The starting design was a 65-residue minibinder, two helices lying against a phage gp6-like head-tail connector protein. The structures and binding effects described here are model predictions, and experiments might show something different.

Target sequence: MIDLSTVKQHCNIEIDFTDDDNLLNIYMKMAAQYVSNVTRRNLYYSTEDEDYKNDPQSLLVDELIIGAMLQLIGHWYENREAINIGNAASEIPITTNMLLQPYIIYGV

Starting binder sequence: DDYDELVNAAYKFLLNLLQRDIPFQKKKKHEALEEEGDEKKANRIQRKIDLYEEFIEEIKKKLEQ

Structure prediction before any mutation:
Amino acid sequence: MIDLSTVKQHCNIEIDFTDDDNLLNIYMKMAAQYVSNVTRRNLYYSTEDEDYKNDPQSLLVDELIIGAMLQLIGHWYENREAINIGNAASEIPITTNMLLQPYIIYGV
Amino acid sequence: DDYDELVNAAYKFLLNLLQRDIPFQKKKKHEALEEEGDEKKANRIQRKIDLYEEFIEEIKKKLEQ
């Protein structure tokens, strides 16, 4: 899991401000799911994970993945109070997809 | 080969994105301190700059491997 303090630093949130922790945790899970969906791979945070060793479609989280996830979380956090659930809040930053391009499995 | 080149290009793109954003964040920090007098806001901006500089160094290490 991406570190919550890293997310707060990216989002300009005081480290000791905890009011949005539950929301940020939701965004972190949504970002991981989005990355997994777009790349068609399963995310792992350690090479010591037995499931990682046995998964032919594994993706180890690196700086590209973290960068992409931070872009998503920052975007959603900035727009967290928008009533418009439509295009603005649901849009994916172009930079997110550019960072993920090398890891995408195309096909079935 | 082509896969490694695509990954390296993506890392270079991320590096450039972060490096270009740092002057913008430093300008925002300066404005927070000098124009708004908001030291807490400036400190939050500095923490973001610190994160980005750490991230830049990790990316550089990755590219040198």

The binder's first helix laid Ala10, Phe13, Leu14 and Leu17 over a largely hydrophobic patch formed by target Leu64, Thr95, Met98, Leu99 and Pro102. Its second helix set Lys48, Leu51 and Tyr52 around target His10, while Arg44 and Arg47 formed salt bridges with target Glu14. Both helices reached target Glu63, the first through Tyr11 and the second through residues including Phe55 and Lys62.

Each variant was compared with the parent, meaning the best design up to that point. All replacements were in the binder.

## Y3L + Y11H

The variant Y3L + Y11H ranked lower than the starting design. In the first helix, Leu3 touched target Tyr106 and Val108, where Tyr3 had rested on Tyr103. His11 kept the tyrosine's hydrogen bond to target Glu63 but lost the one to Asp62, and binder Phe55 lost contact with target Glu63 and Gly67. Either replacement could have been responsible.

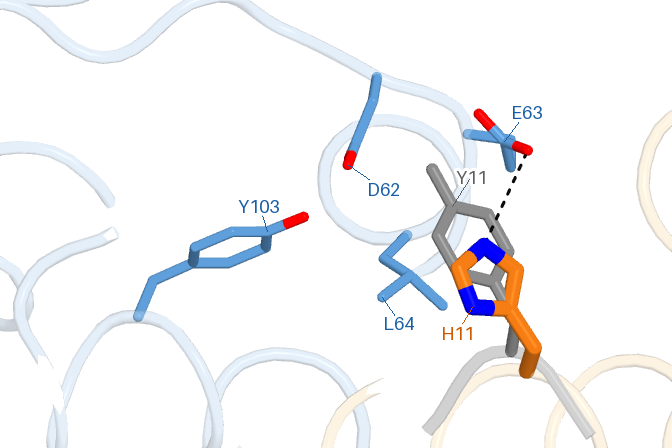
Y11H with the old side chain in gray, the new one in orange, and target Asp62, Glu63, Leu64 and Tyr103 in blue. Each close-up shows one of several predicted models, with close polar atoms joined by dashes; the text counts only contacts that most of the models share.

## Y11L + F55L

Computed binding went down with Y11L + F55L. The variant could not be placed reliably on the target, so only the old contacts offer clues. Leucine cannot make the hydrogen bonds that Tyr11 made to target Asp62 and Glu63, and it offers less surface than Phe55 had spread over target Glu63, Ile66 and Gly67. Both losses may have mattered.

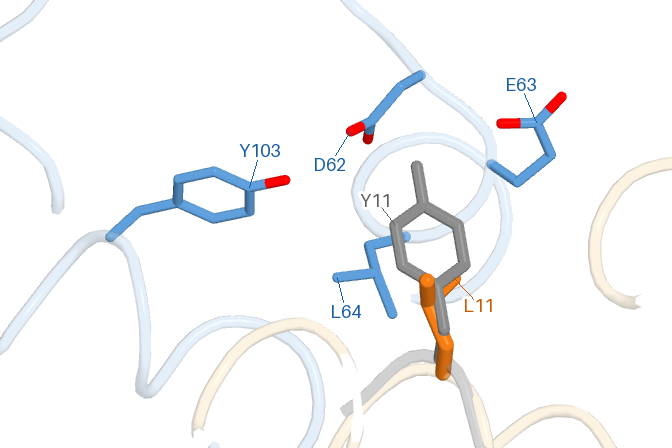
Y11L beside target Asp62, Glu63, Leu64 and Tyr103.

## L51Q

L51Q underperformed badly in silico. In the parent, Leu51 of the second helix nestled against target Thr6, Gln9 and His10. Those residues are polar, but they also present carbon surfaces that a leucine can cover. Glutamine's amide probably suited that job poorly, although the variant's position was too uncertain to confirm this.

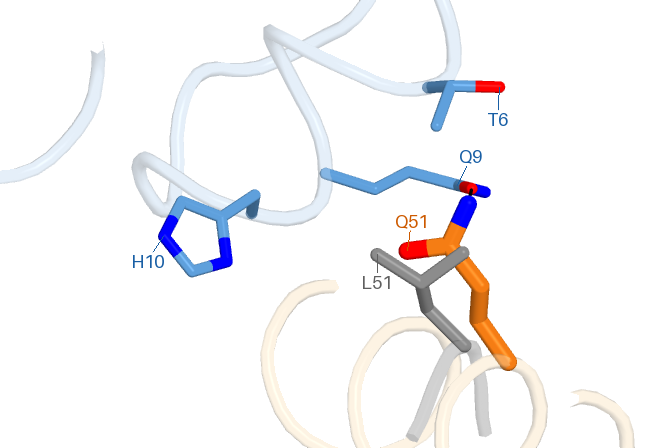
L51Q beside target Thr6, Gln9 and His10.

## Y11R

Y11R ranked higher and became the parent. Arg11 traded the tyrosine's hydrogen bonds for a salt bridge with target Glu63 while staying against Leu64. Arginine plausibly suits this spot because its long stem can lie along a hydrophobic neighbor while its charged tip meets an acid. Binder Tyr3 and Leu6 also gained contact with target Tyr106, and Leu6 with Ile105.

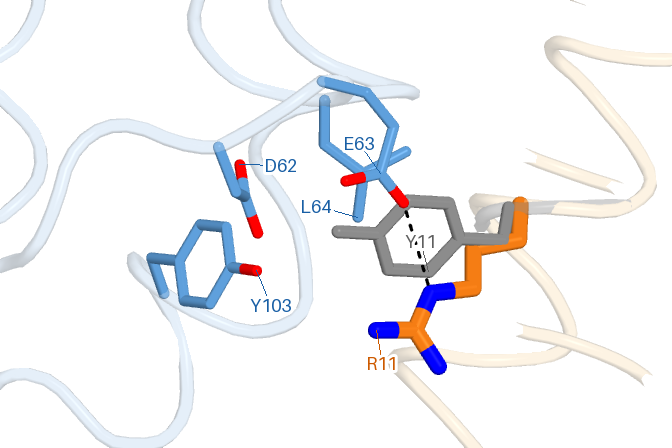
Y11R beside target Asp62, Glu63, Leu64 and Tyr103.

## F13W + K48R

With F13W + K48R, computed binding fell. Trp13 covered the same target residues as the phenylalanine: Thr95, Met98 and Leu99. Arg48 preserved the hydrogen bond to the backbone of target His10 but no longer lay against that residue, and binder Leu14 lost touch with target Glu63. The bigger side chains may have loosened the fit, though their effects could not be separated.

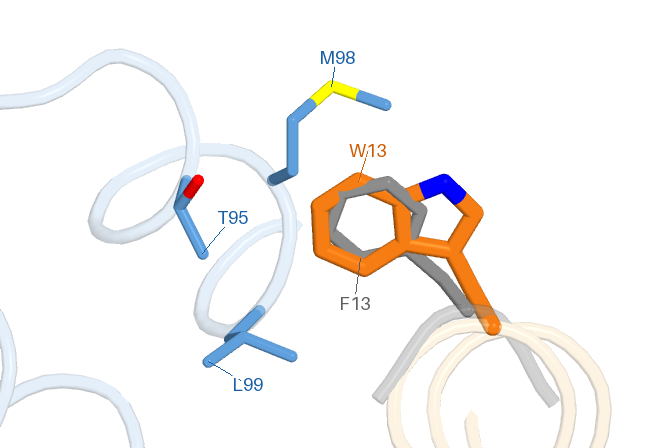
F13W beside target Thr95, Met98 and Leu99.

## L6R

L6R ranked about level with the parent and was not kept. Leu6, early in the first helix, had touched target Pro102, Ile105 and Tyr106. Arginine retained only Pro102, and binder Tyr3 also came away from Tyr106. Since this cost little, the contacts with Ile105 and Tyr106 may have been peripheral.

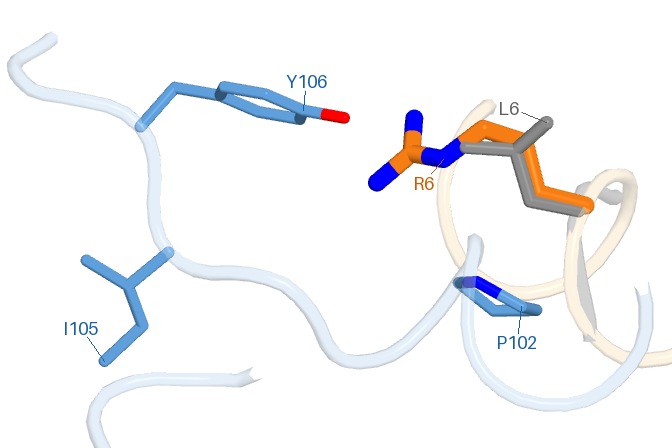
L6R beside target Pro102, Ile105 and Tyr106.

## K48N

Computed binding dropped sharply with K48N, and no dependable arrangement of the complex emerged. Lys48 had stretched from the second helix to lie against target His10 and donate a hydrogen bond to its backbone. Asparagine can also donate hydrogen bonds, but it is much shorter and uncharged, and probably could not do both jobs from the same distance.

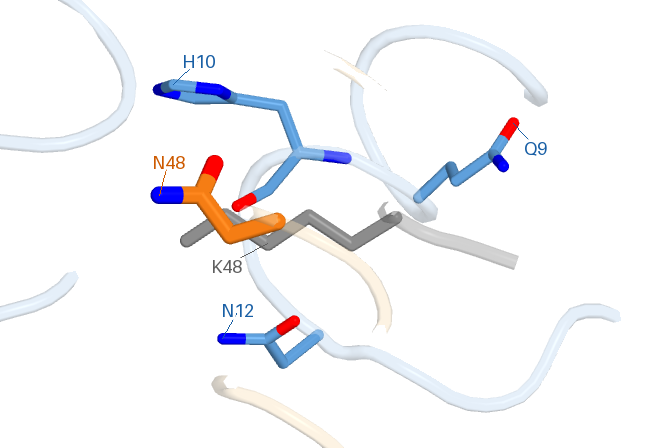
K48N beside target Gln9, His10 and Asn12.

## L18Y

L18Y outperformed the parent in silico and was carried forward. Leu18, in the first helix, had made no lasting contact, whereas the longer tyrosine just grazed target Gly67 and Leu70. Binder Leu14 also gained contact with Gly67. In exchange, binder Tyr3 left target Tyr103, Phe55 left target Ile66, and Arg47 lost a backbone hydrogen bond with target Gln9. Better coverage around Gly67 may have helped, but these mixed shifts give no clear explanation.

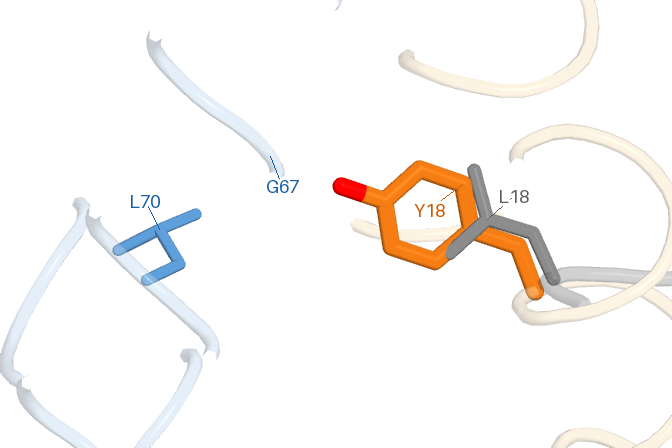
L18Y beside target Gly67 and Leu70.

## L51R

L51R ranked far lower than the parent. Arg51 formed hydrogen bonds to target Thr6 and Gln9, and binder Lys48 added one to target Asn12. However, the arginine gave up the leucine's packing against Thr6 and His10, and binder Tyr52 stopped resting on His10 as well. The new polar contacts apparently could not make up for the loss of a snug nonpolar fit.

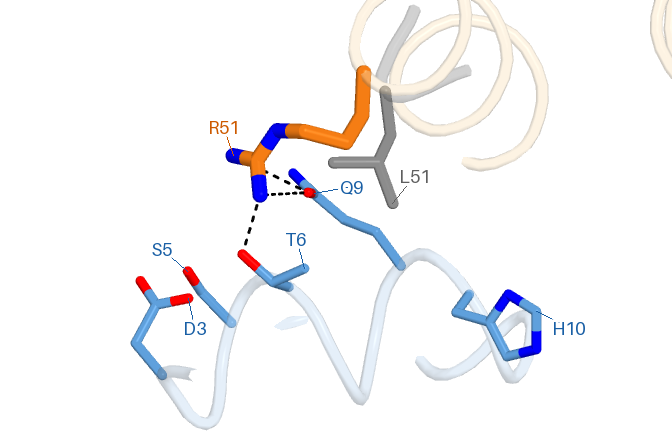
L51R beside target Asp3, Ser5, Thr6, Gln9 and His10.

## L51N

L51N also sent computed binding steeply down, leaving the binder's placement uncertain. Asparagine is close to leucine in shape, but it offers a polar amide where leucine had presented methyl groups to target Thr6, Gln9 and His10. Together with the glutamine and arginine results, this suggested that the position needed hydrophobic character.

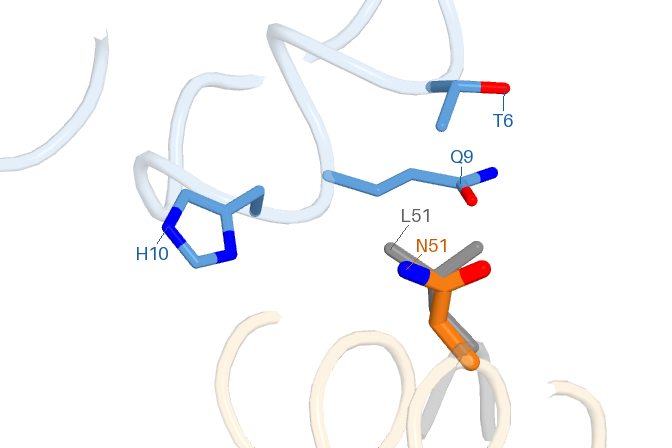
L51N beside target Thr6, Gln9 and His10.

## D2Y + Y18W

The pair D2Y + Y18W underperformed by a wide margin in silico. Both new rings made fuller contact than their predecessors, Tyr2 with target Tyr106 and Trp18 with target Gly67 and Leu70. Meanwhile, binder Leu14 lost Gly67, and Phe55 shifted from target Leu70 to Ile66. The tryptophan may have crowded its neighbors, but it was never tried alone, and the contacts do not account for so large a drop.

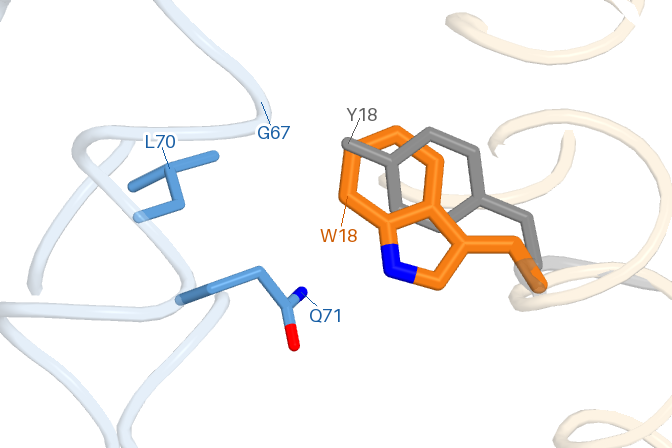
Y18W beside target Gly67, Leu70 and Gln71.

## Y3I + Y52T

Y3I + Y52T ranked much lower. Ile3 kept the tyrosine's contact with target Tyr106 but lost Pro102. In the second helix, Tyr52 had both leaned on target His10 and hydrogen bonded to it, while the short Thr52 made no persistent contact. Binder Leu14 also lost target Gly67. A weaker hold on His10 is a plausible cause, though position 3 may have contributed.

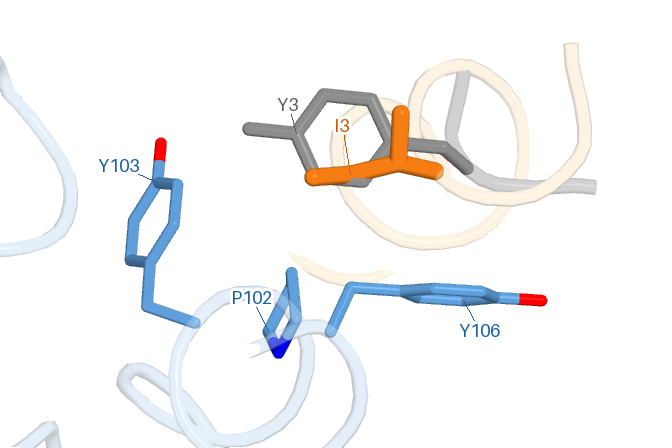
Y3I beside target Pro102, Tyr103 and Tyr106.

## D1S + I56A

Computed binding went up with D1S + I56A, and this variant became the parent. Neither position held a stable contact with the target before or after, so the interface does not explain the gain. Serine removed a negative charge at the binder's N-terminus, and alanine, which favors helices, replaced a branched side chain in the second helix. Either could have acted indirectly.

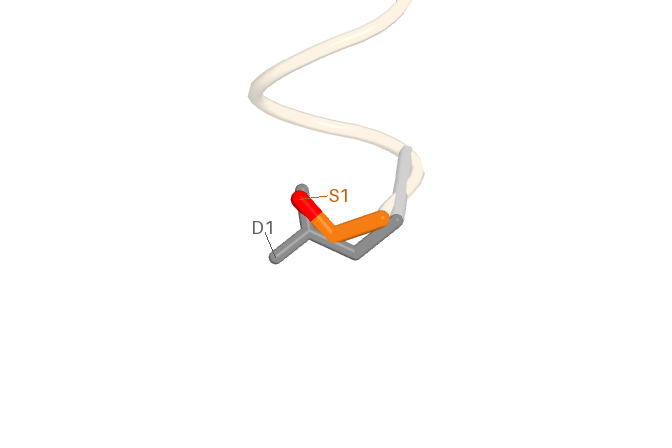
D1S, with no target residue near enough to be drawn.

## Y3H + F13L

The variant Y3H + F13L fared far worse than its parent in silico, and its binding position was unresolved. Tyr3 had lain against target Pro102 and Tyr106, and Phe13 across target Thr95, Met98 and Leu99. Histidine is smaller and more polar than tyrosine, and leucine is less broad than phenylalanine, so each could have thinned the first helix's hydrophobic contact.

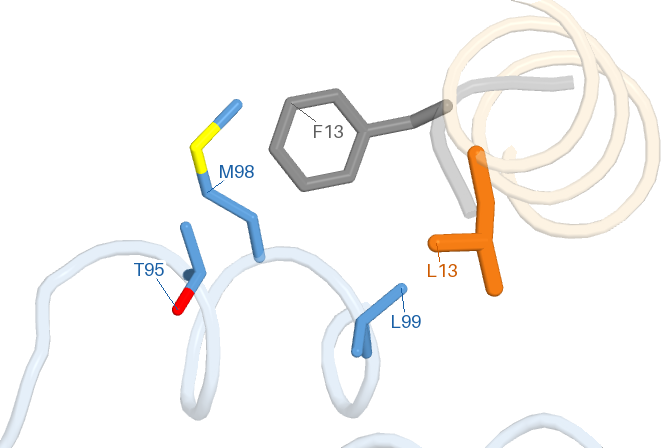
F13L beside target Thr95, Met98 and Leu99, with the variant superimposed on the earlier design's pose.

## K62E

K62E brought a large fall in computed binding. Lys62, near the end of the second helix, had formed a salt bridge with target Glu63. The glutamate hydrogen bonded to that residue's backbone but placed a negative charge close to target Asp62, and binder Arg11 lost its own salt bridge to Glu63. Charge repulsion and the missing bridges probably outweighed the packing gained elsewhere, such as binder Ala10 against target Leu99.

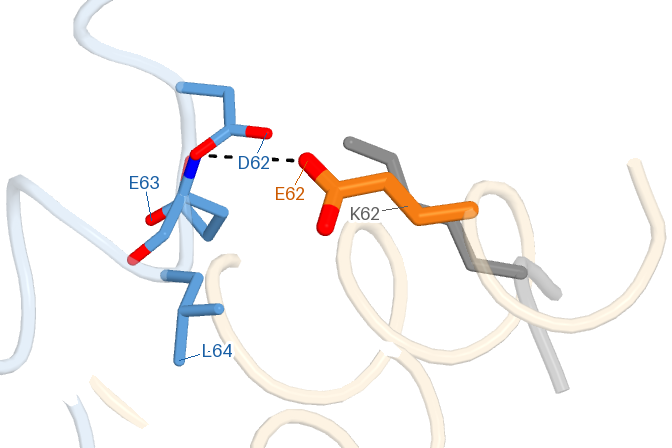
K62E beside target Asp62, Glu63 and Leu64.

## R11M

R11M ranked far below the parent and yielded no trustworthy model of the complex. Methionine is long and flexible enough that it might have matched arginine's contact with target Leu64, but it cannot form a salt bridge with Glu63. Like the earlier variants at this position, it pointed to the value of a polar, preferably positive, tip.

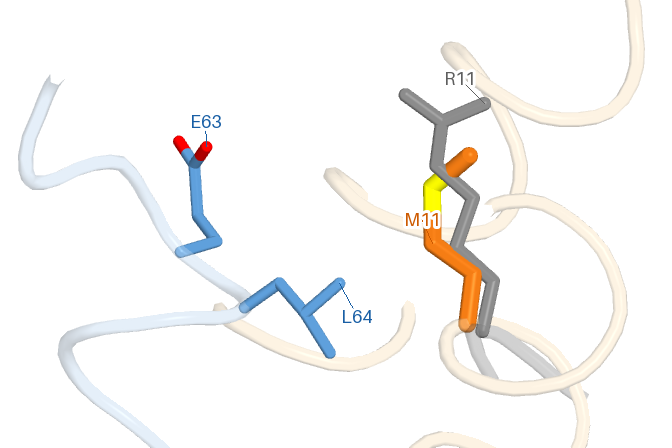
R11M beside target Glu63 and Leu64.

## Y3H + K60E

Y3H + K60E underperformed heavily in silico, with no well-defined placement on the target. Histidine again replaced the tyrosine that had touched target Pro102 and Tyr106. Lys60 had no regular target contact, but reversing its charge could have affected the second helix or its attraction to the acidic patch. Y3H had now appeared in two large drops, which casts suspicion on it without isolating its effect.

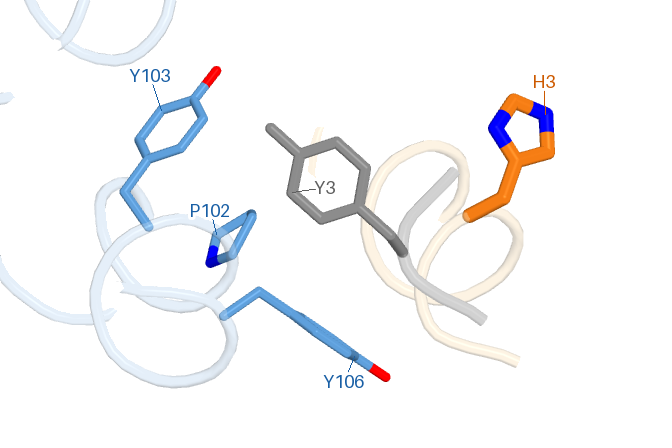
Y3H beside target Pro102, Tyr103 and Tyr106, with the variant superimposed on the earlier design's pose.

## The resulting design and what the target favors

The best design overall carried D1S + Y11R + L18Y + I56A. It ranked far higher than the starting design, and its interface was predicted with confidence.

Final binder sequence: SDYDELVNAARKFLLNLYQRDIPFQKKKKHEALEEEGDEKKANRIQRKIDLYEEFAEEIKKKLEQ

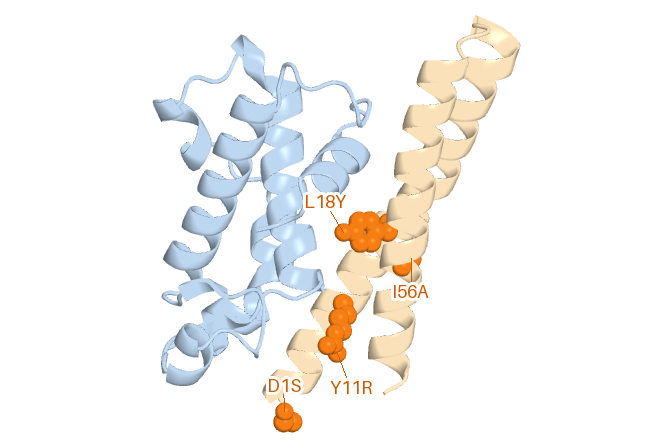
The whole final complex, with the target in pale blue, the binder in pale orange, and side chains that differ from the start as orange spheres.

The predictions favor positive charge facing target Asp62 and Glu63, supplied by binder Arg11 and Lys62. Around target His10, they favor a hydrophobic leucine at binder position 51 and a long lysine at 48, probably helped by Tyr52. Binder Arg44 and Arg47 paired with target Glu14 in the final model, but their importance was never tested.

Along the first helix, the favored design kept Ala10, Phe13, Leu14 and Leu17 over the target's hydrophobic patch, with tyrosine at 18 near target Gly67 and Leu70. Tyr3, Phe13 and Phe55 seem worth keeping, although they were only ever replaced in combination with other residues. Position 6 tolerated arginine.

The clearest things to avoid, according to the predictions, are a polar or charged side chain at binder position 51, a short one at 48, a nonpolar one at 11 and an acid at 62. Extra hydrogen bonds or larger rings deserve caution when they come at the expense of existing packing or salt bridges.